Our starting design is a 67-residue minibinder with three helices, and its target is melanoma inhibitory activity protein 2. The first helix lies across the target's strands and neighbouring loops, while the other two touch only at the edges. The complexes are all models, and every binding outcome is a prediction drawn from them, not a measurement.

The target sequence: MAELGVYRTLLLVISLAKCLEGTKLLADFKKCGDLECETLISRVLALRDYRGPDCRYLNFTKGEEISVYVKLAGEREDLWAGSKGKDFGYFPREAVQIEEVFISEEVQISTKVSISVVN

The starting binder: QNSSSGRRTERERERIRRLAQMIILEAYDDGEPEALELAERLERLAERGEDDDEIEELMEQIKAILQ

Structure prediction before any mutation:
Amino acid sequence: MAELGVYRTLLLVISLAKCLEGTKLLADFKKCGDLECETLISRVLALRDYRGPDCRYLNFTKGEEISVYVKLAGEREDLWAGSKGKDFGYFPREAVQIEEVFISEEVQISTKVSISVVN
Amino acid sequence: QNSSSGRRTERERERIRRLAQMIILEAYDDGEPEALELAERLERLAERGEDDDEIEELMEQIKAILQ
């Protein structure tokens, strides 16, 4: 039974297969309207069609509205994240135009999820 | 089953799905298999609109990881 670590490694590989062809591009920090990034930051309008490079990105067509919840900070400030219908993902901020902003303050938080191996 | 208004609303299910999707994006890049597994399971449960007890447990587990 000392093989629990191997089992978790296999589960990790299986889980990551959903976005296997993704490009590593994320920033270490993000800005949100609250600590859980549940506050709507803004409503934006797509200025053109966009198809992202992998499943982490939001695809859209010109004229669609997107609800923004996250702004990456630091390395990838060119990316925001938000929802269109049931889809959620990253997209270039230059591809959209802000229609309305709903917050006055942003908080900066880490995008990294800490691994806490059983205390 | 007798009360259709007794389940989570579609709006609340969409909120939970969005939270899970955000966590998946972040856990994928950090290579954190436990958080990724929990968030993917949460996303599936939120889509079905059932198993409220398990949804609450998953959210508590995810919050503990993110602290």
């Amino acid at each position: 039974m000392a093989e629990l670590g191997v089992y978790r490694t296999l589960l990790l590989v299986i889980s990551l297969a959903k976005c296997l062809e993704g490009t590593k591009l994320l920033a270490d920090f993000k800005k949100c309207g609250d600590l859980e990034c549940e506050t709507l930051i803004s409503r934006v309008l797509a200025l053109r069609d966009y198809r992202g490079p992998d499943c982490r990105y939001l695809n859209f067509t010109k004229g669609e509205e997107i609800s923004v919840y996250v702004k990456l900070a630091g390395e990838r400030e060119d990316l925001w994240a938000g929802s269109k219908g049931k889809d959620f993902g990253y997209f270039p901020r230059e591809a959209v135009q802000i229609e309305e902003v709903f917050i006055s303050e942003e908080v900066q938080i880490s995008t990294k999820v800490s691994i806490s191996v059983v205390n | 089953q007798n009360s259709s208004s007794g389940r989570r609303t579609e709006r609340e299910r969409e909120r939970i799905r969005r939270l899970a999707q955000m966590i998946i994006l972040e856990a994928y890049d950090d290579g954190e298999p436990e958080a990724l597994e929990l968030a993917e399971r949460l996303e599936r449960l939120a889509e079905r609109g059932e198993d409220d007890d398990e949804i609450e447990e998953l959210m508590e587990q995810i919050k503990a990881i993110l602290q």

Along the binder's first helix, Arg18, Gln21, Met22 and Leu25 gather around the target's Phe88. Charged pairs flank this patch: binder Arg15, Glu26 and Asp29 meet target Glu38, Lys30 and Arg56, respectively. Each trial modifies the best design so far, which we call the reference.

We begin with Arg15→His, Asp30→Phe and Glu34→Leu, after which predicted binding deteriorates. The variant has no reliable pose, so we can only reason from the reference. Histidine, shorter and mostly neutral, would probably lose the first helix's salt bridge to target Glu38, while phenylalanine replaces an aspartate that hydrogen-bonds to the backbone of target Val113. Either could matter.

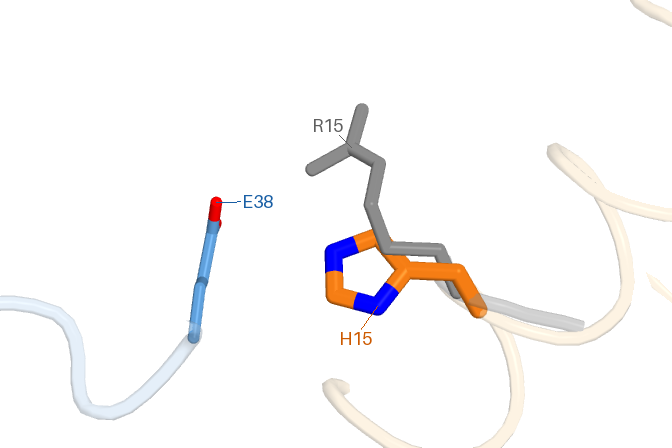
Arg15→His beside target Glu38, overlaid on the reference pose, with the old side chain gray, the new one orange and target residues blue. Only one of the repeated predictions is pictured each time, with dashes for its possible hydrogen bonds; the text follows the consensus of the predictions, so the two can differ.

Here's what Arg7→Lys, Leu25→Tyr and Glu40→Asp do: they sharply lower predicted affinity. No trustworthy pose emerges. Of the three binder residues, only Leu25 is well engaged, against target Arg56, Phe88 and Tyr90. Tyrosine brings bulk and a hydroxyl there, but with three changes together we cannot single it out.

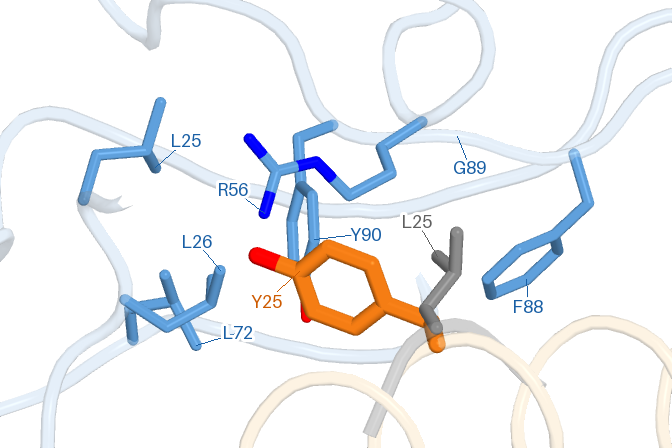
Leu25→Tyr, overlaid on the reference pose, near target Arg56, Phe88 and Tyr90.

Under Met22→Glu, Asp30→Met and Gly31→Leu, predicted affinity goes far down. The binder's placement becomes uncertain. Its Met22 had rested on target Cys37, Val70 and Phe88, a greasy surface where a carboxylate would shed water with little in return. That is a plausible cause, though the loop after the first helix also loses a flexible glycine.

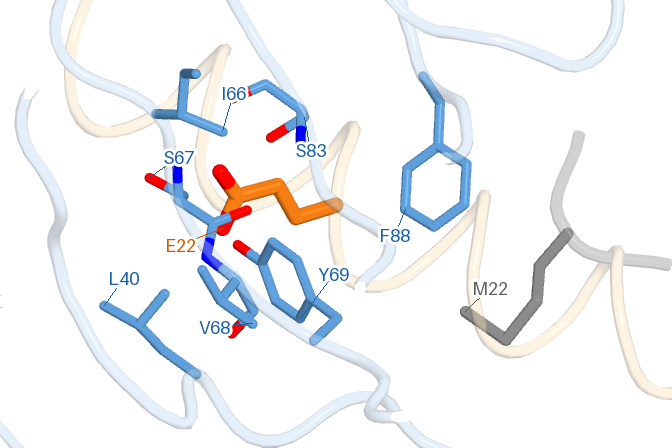
Met22→Glu, overlaid on the reference pose, with target Val68, Tyr69 and Phe88.

For Met22→Phe with Leu36→Ile, the predicted call is worse. Again the pose is doubtful. Phenylalanine keeps binder position 22 hydrophobic, but a rigid ring may fit less well than flexible methionine. The second helix's contact with target Leu16, through Leu36, may also be disturbed.

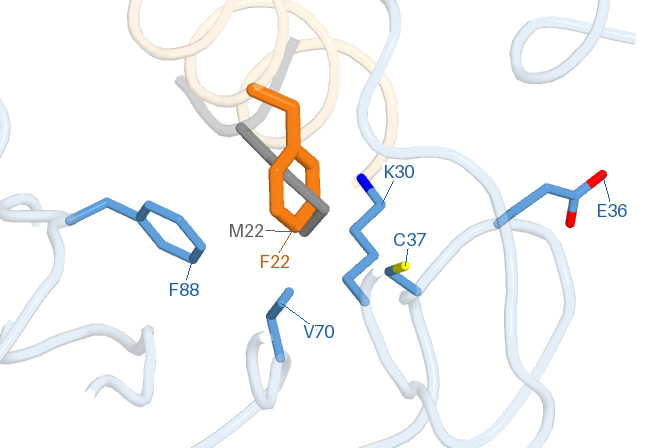
Met22→Phe among target Cys37, Val70 and Phe88.

Next come Leu36→Val, Glu40→Asp and Lys63→Arg, a predicted improvement on the reference. The shorter valine gives up target Leu16, and none of the new side chains holds a steady contact. Elsewhere, binder Asp29 gains a hydrogen bond to the backbone of the target's Leu25. The benefit may be indirect, and all three changes carry forward.

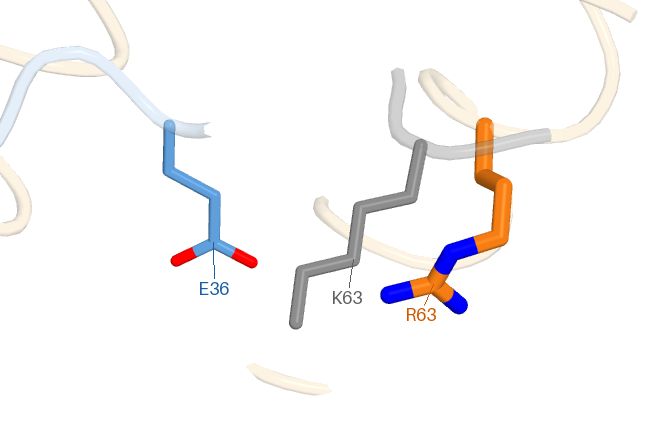
Lys63→Arg near target Glu36.

After Leu25→Ala, Ala27→Ile and Val36→Lys, predicted binding deteriorates badly. We have no dependable pose, but alanine would leave a gap where binder Leu25 met target Arg56, Phe88 and Tyr90. Isoleucine might also crowd target Val113, which the small Ala27 already touches.

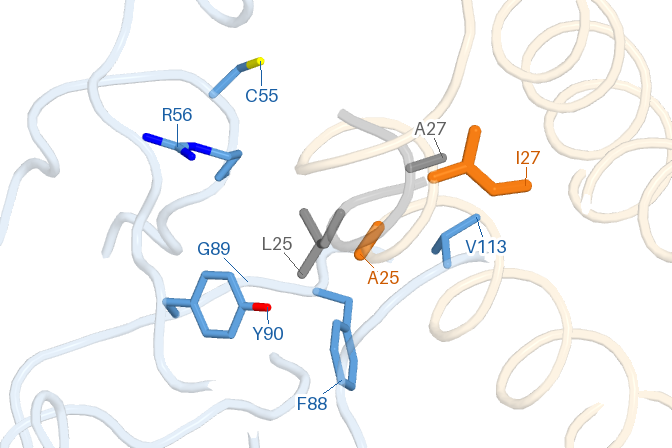
Leu25→Ala and Ala27→Ile, overlaid on the reference pose, with target Arg56, Phe88, Tyr90 and Val113.

What do Ser4→Asp and Leu25→Tyr do? They greatly lower predicted affinity, leaving the pose unresolved. Binder Ser4 sits in the opening loop with no steady target contact, which draws attention to the tyrosine, although this pair does not separate their effects.

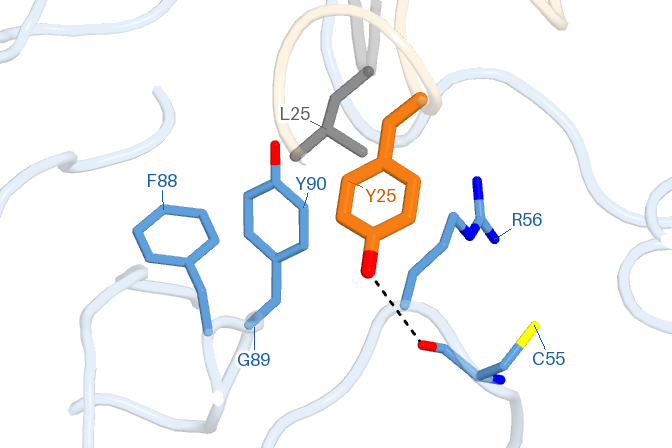
Leu25→Tyr with target Cys55, Arg56, Phe88 and Tyr90.

Under Leu19→Lys, Gln21→Tyr and Ile55→Gln, modelled affinity drops steeply. No convincing complex forms. Binder Gln21 had hydrogen-bonded to the backbone of target Lys86, a link tyrosine might not keep. The other two residues had no steady target contacts, so the cause stays open.

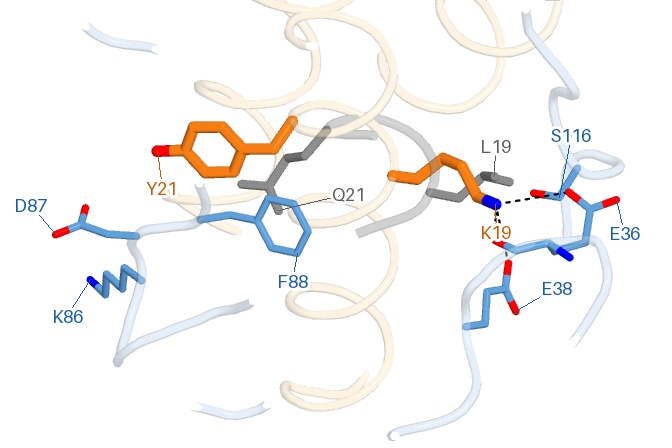
Gln21→Tyr and Leu19→Lys near target Glu36, Glu38, Lys86 and Phe88.

For Leu25→Phe, Asp30→Ala and Glu32→Asp, the prediction is no real difference. Phenylalanine keeps leucine's partners, target Arg56, Phe88 and Tyr90, so a ring can fit here. Alanine lets go of target Val113, and the binder shifts, gaining contacts with target Glu38 and Leu26 while losing links to Lys86 and Thr111. These may cancel out, and the reference stays.

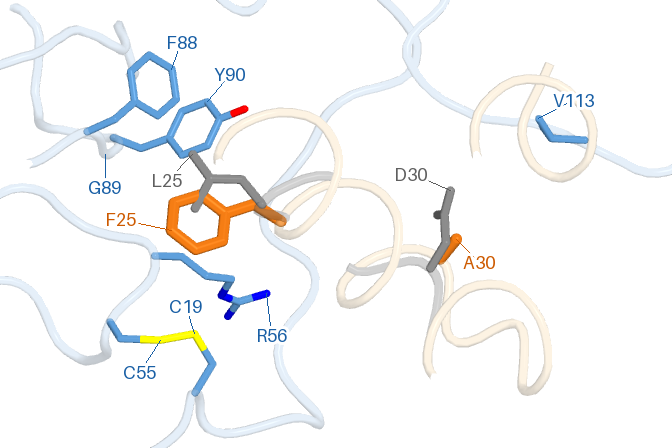
Leu25→Phe and Asp30→Ala with target Arg56, Phe88, Tyr90 and Val113.

Now Leu25→Tyr and Glu43→Tyr, which are predicted to improve on the reference. Binder Tyr25 lies against target Arg56 and Tyr90 and hydrogen-bonds to the backbone of Cys55, something leucine's side chain cannot do. Links to target Lys86 are lost. Tyr43, on the second helix, has no steady contact, yet Tyr25 fared badly on this same reference alongside Ser4→Asp. Its value seems to depend on its company, and we keep both tyrosines.

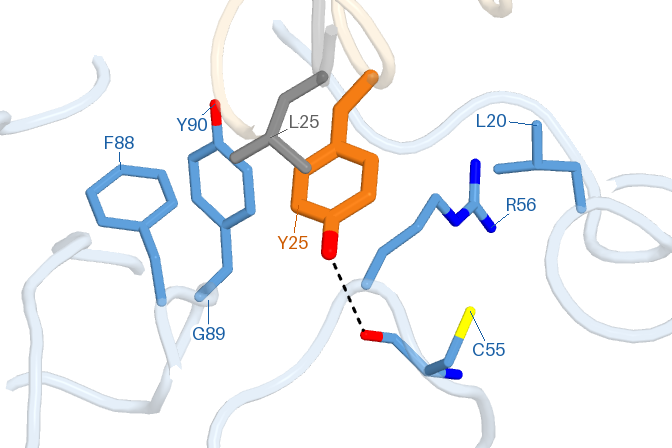
Leu25→Tyr beside target Cys55, Arg56 and Tyr90.

With Asp29→Ser, Arg63→Trp and Ala64→Phe, predicted binding deteriorates greatly. The model cannot place the binder with confidence. In the reference, binder Asp29 pairs with target Arg56 and hydrogen-bonds to the backbone of target Leu25 and Leu26, while Arg63, on the third helix, now pairs with target Glu36. Removing both charges probably costs those salt bridges.

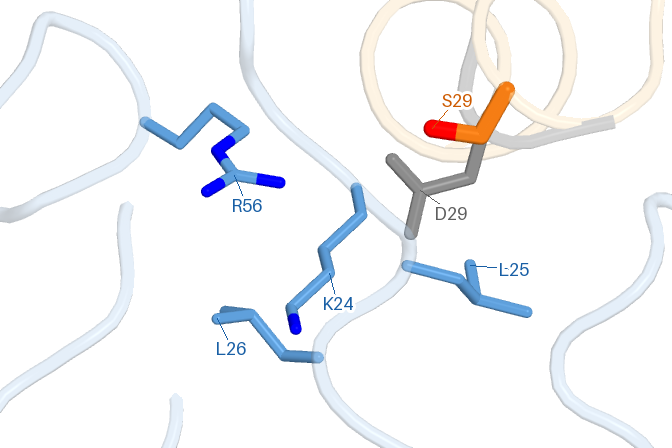
Asp29→Ser beside target Lys24, Leu25, Leu26 and Arg56.

Here's what Arg15→His, Ala27→Val and Gln67→Ile do: they lower expected affinity a great deal. The pose is unreliable. Once more, histidine threatens the salt bridge to target Glu38, and a branched side chain replaces the alanine beside target Val113. Both are suspects, but neither has been tested alone.

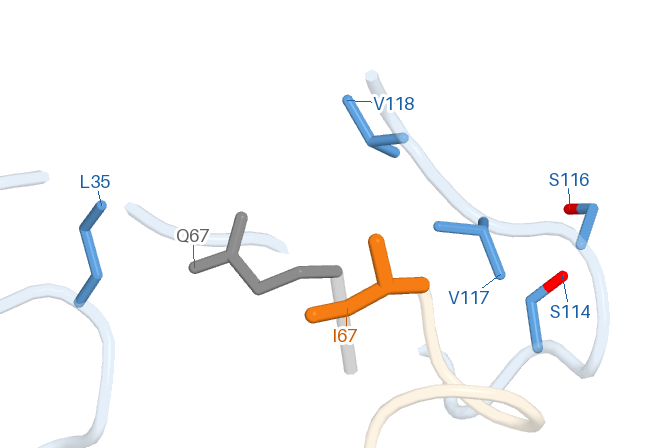
Gln67→Ile, overlaid on the reference pose, near target Ser114, Ser116 and Val117.

Under Arg18→Gln and Leu19→Asp, predicted affinity falls a long way, with no settled pose. Binder Arg18 had stretched along target Tyr69 and Phe88, and glutamine offers those rings less surface and no positive charge. Aspartate, meanwhile, would likely be repelled by target Glu36 and Glu38.

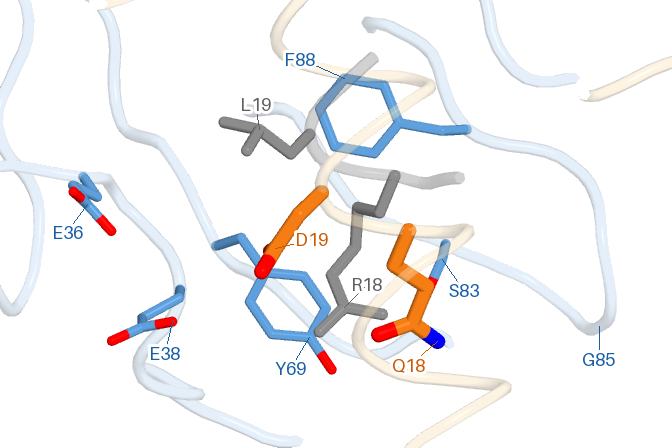
Arg18→Gln and Leu19→Asp, overlaid on the reference pose, with target Glu36, Glu38, Tyr69 and Phe88.

For Glu10→Pro, Tyr28→Leu and Ile55→Gln, the computed call is better. Binder Leu28 gives up tyrosine's hydrogen bond to the backbone of target Leu20 but nestles against both Leu16 and Leu20, and binder Tyr25 picks up target Phe88. Better hydrophobic packing may explain the gain, though Pro10 and Gln55 could act from outside the interface. This becomes the reference.

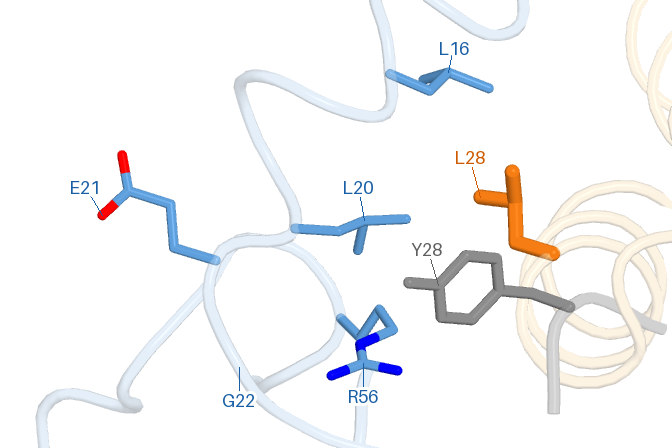
Tyr28→Leu beside target Leu16 and Leu20.

Then come Leu19→Lys, Gln21→Tyr and Leu28→Tyr, a predicted improvement on the reference. Where leucine only grazed target Glu36, binder Lys19 forms salt bridges with Glu36 and Glu38, a natural match for this acidic loop. Tyr21 stays on target Phe88, and the restored Tyr28 meets target Cys19. The pose shifts, bringing binder Met22 against target Tyr69 and Val70 and costing Asp30 its bond to target Val113. Lys19 and Tyr21 fared badly together in an earlier design, so context matters again. All three changes are kept.

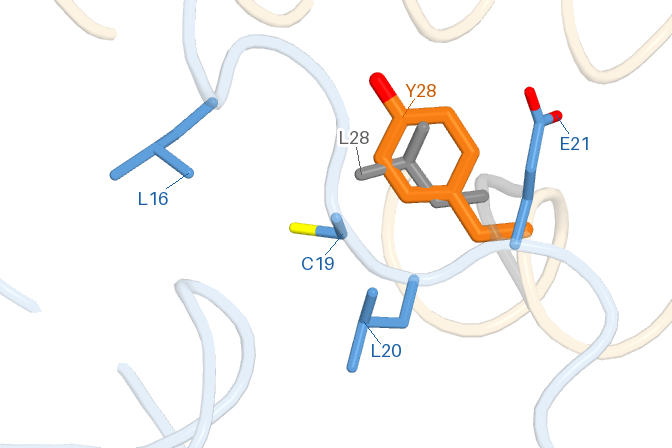
Leu28→Tyr near target Leu16, Cys19 and Leu20.

After Ile24→Ala and Met59→Ile, predicted binding improves. Neither binder position, on the first and third helices, steadily touches the target before or after. Yet binder Tyr25 and Tyr43 now both rest on target Cys55, while Met22 leaves target Tyr69. Perhaps the helices settle differently against one another. We carry both changes forward.

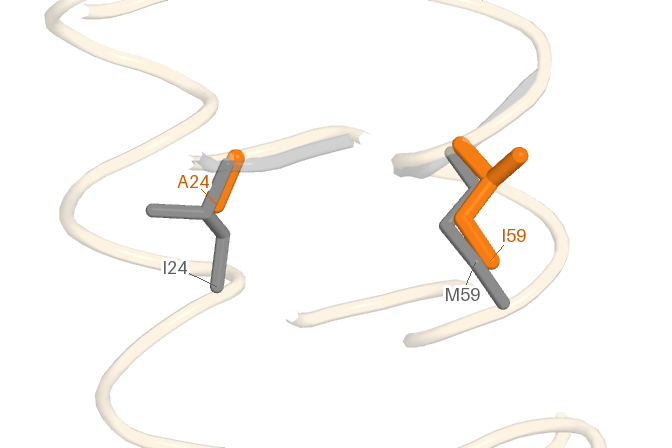
Ile24→Ala and Met59→Ile, with no target residue close enough to be drawn.

What about Glu26→Ser, Tyr28→Leu and Asp29→Pro? They sharply lower predicted affinity, and the pose becomes uncertain. Leucine has been accommodated at 28 before, so suspicion falls on the lost acids: binder Glu26 paired with target Lys30, and Asp29 with target Lys24 and Arg56. Proline may also distort the end of the first helix.

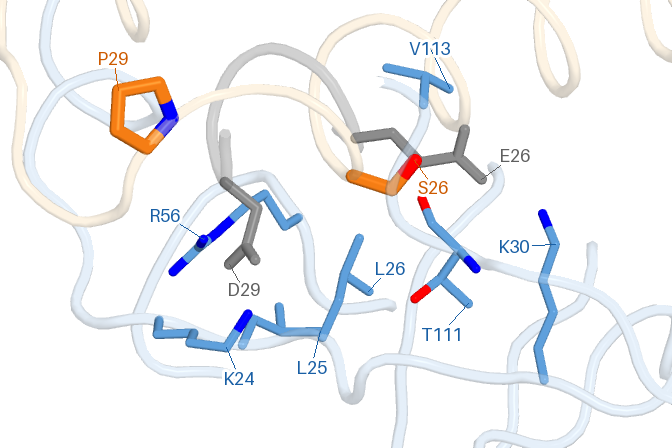
Asp29→Pro and Glu26→Ser, overlaid on the reference pose, with target Lys24, Lys30 and Arg56.

Under Arg17→Glu, Tyr25→Leu and Leu66→Phe, predicted affinity goes far down. Glutamate might seem a better neighbour for target Lys86, but it hardly reaches it, whereas arginine hydrogen-bonded to its backbone despite the like charge. The pose shifts, and binder Leu25 meets only target Leu20, abandoning Cys55, Arg56, Phe88 and Tyr90. Phe66 keeps target Val113. Losing the central tyrosine's contacts is a likely contributor.

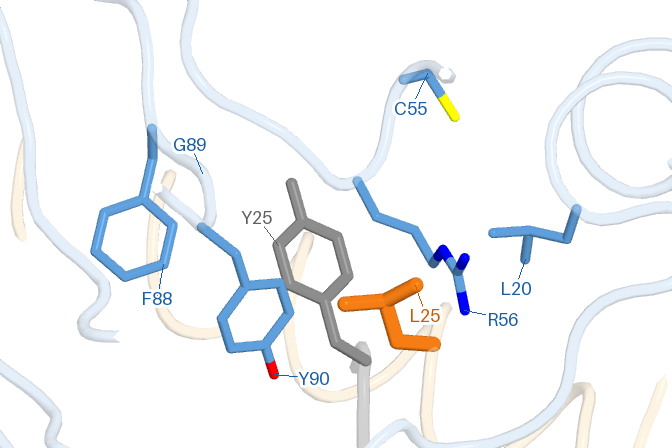
Tyr25→Leu with target Leu20, Cys55, Arg56, Phe88 and Tyr90.

The best design overall is therefore the one completed by Ile24→Ala and Met59→Ile. It also carries Pro10, Lys19, Tyr21, Tyr25, Val36, Asp40, Tyr43, Gln55 and Arg63. It is predicted to bind far better than the start, with a confidently modelled interface.

Its sequence: QNSSSGRRTPRERERIRRKAYMIAYEAYDDGEPEAVELADRLYRLAERGEDDDEQEELIEQIRAILQ

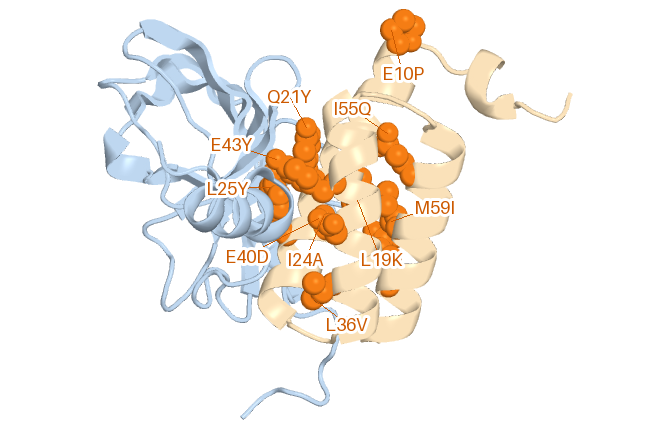
The whole final complex, target pale blue and binder pale orange, with side chains that differ from the start as orange spheres.

So what does this target want? The predictions favor a helix that covers target Phe88 with long or aromatic side chains: binder Arg18, Tyr21, flexible Met22, and Tyr25, which also reaches the backbone of target Cys55. Position 28 takes tyrosine or leucine against the hydrophobic stretch around target Leu20.

Around that centre they favor matched charges. Positive binder residues at 15, 19 and 63 face target Glu36 and Glu38, and acids at 26 and 29 face target Lys30, Lys24 and Arg56. Binder Arg17 holds the backbone of target Lys86, while Tyr43 and Leu66 support the edges.

The predictions discourage removing those charges, putting an acid at binder position 19 or 22, a ring at 22, alanine at 25, or a branched side chain at 27. Since every change came with others, these are leads, and the same change can fare very differently as the rest of the binder changes.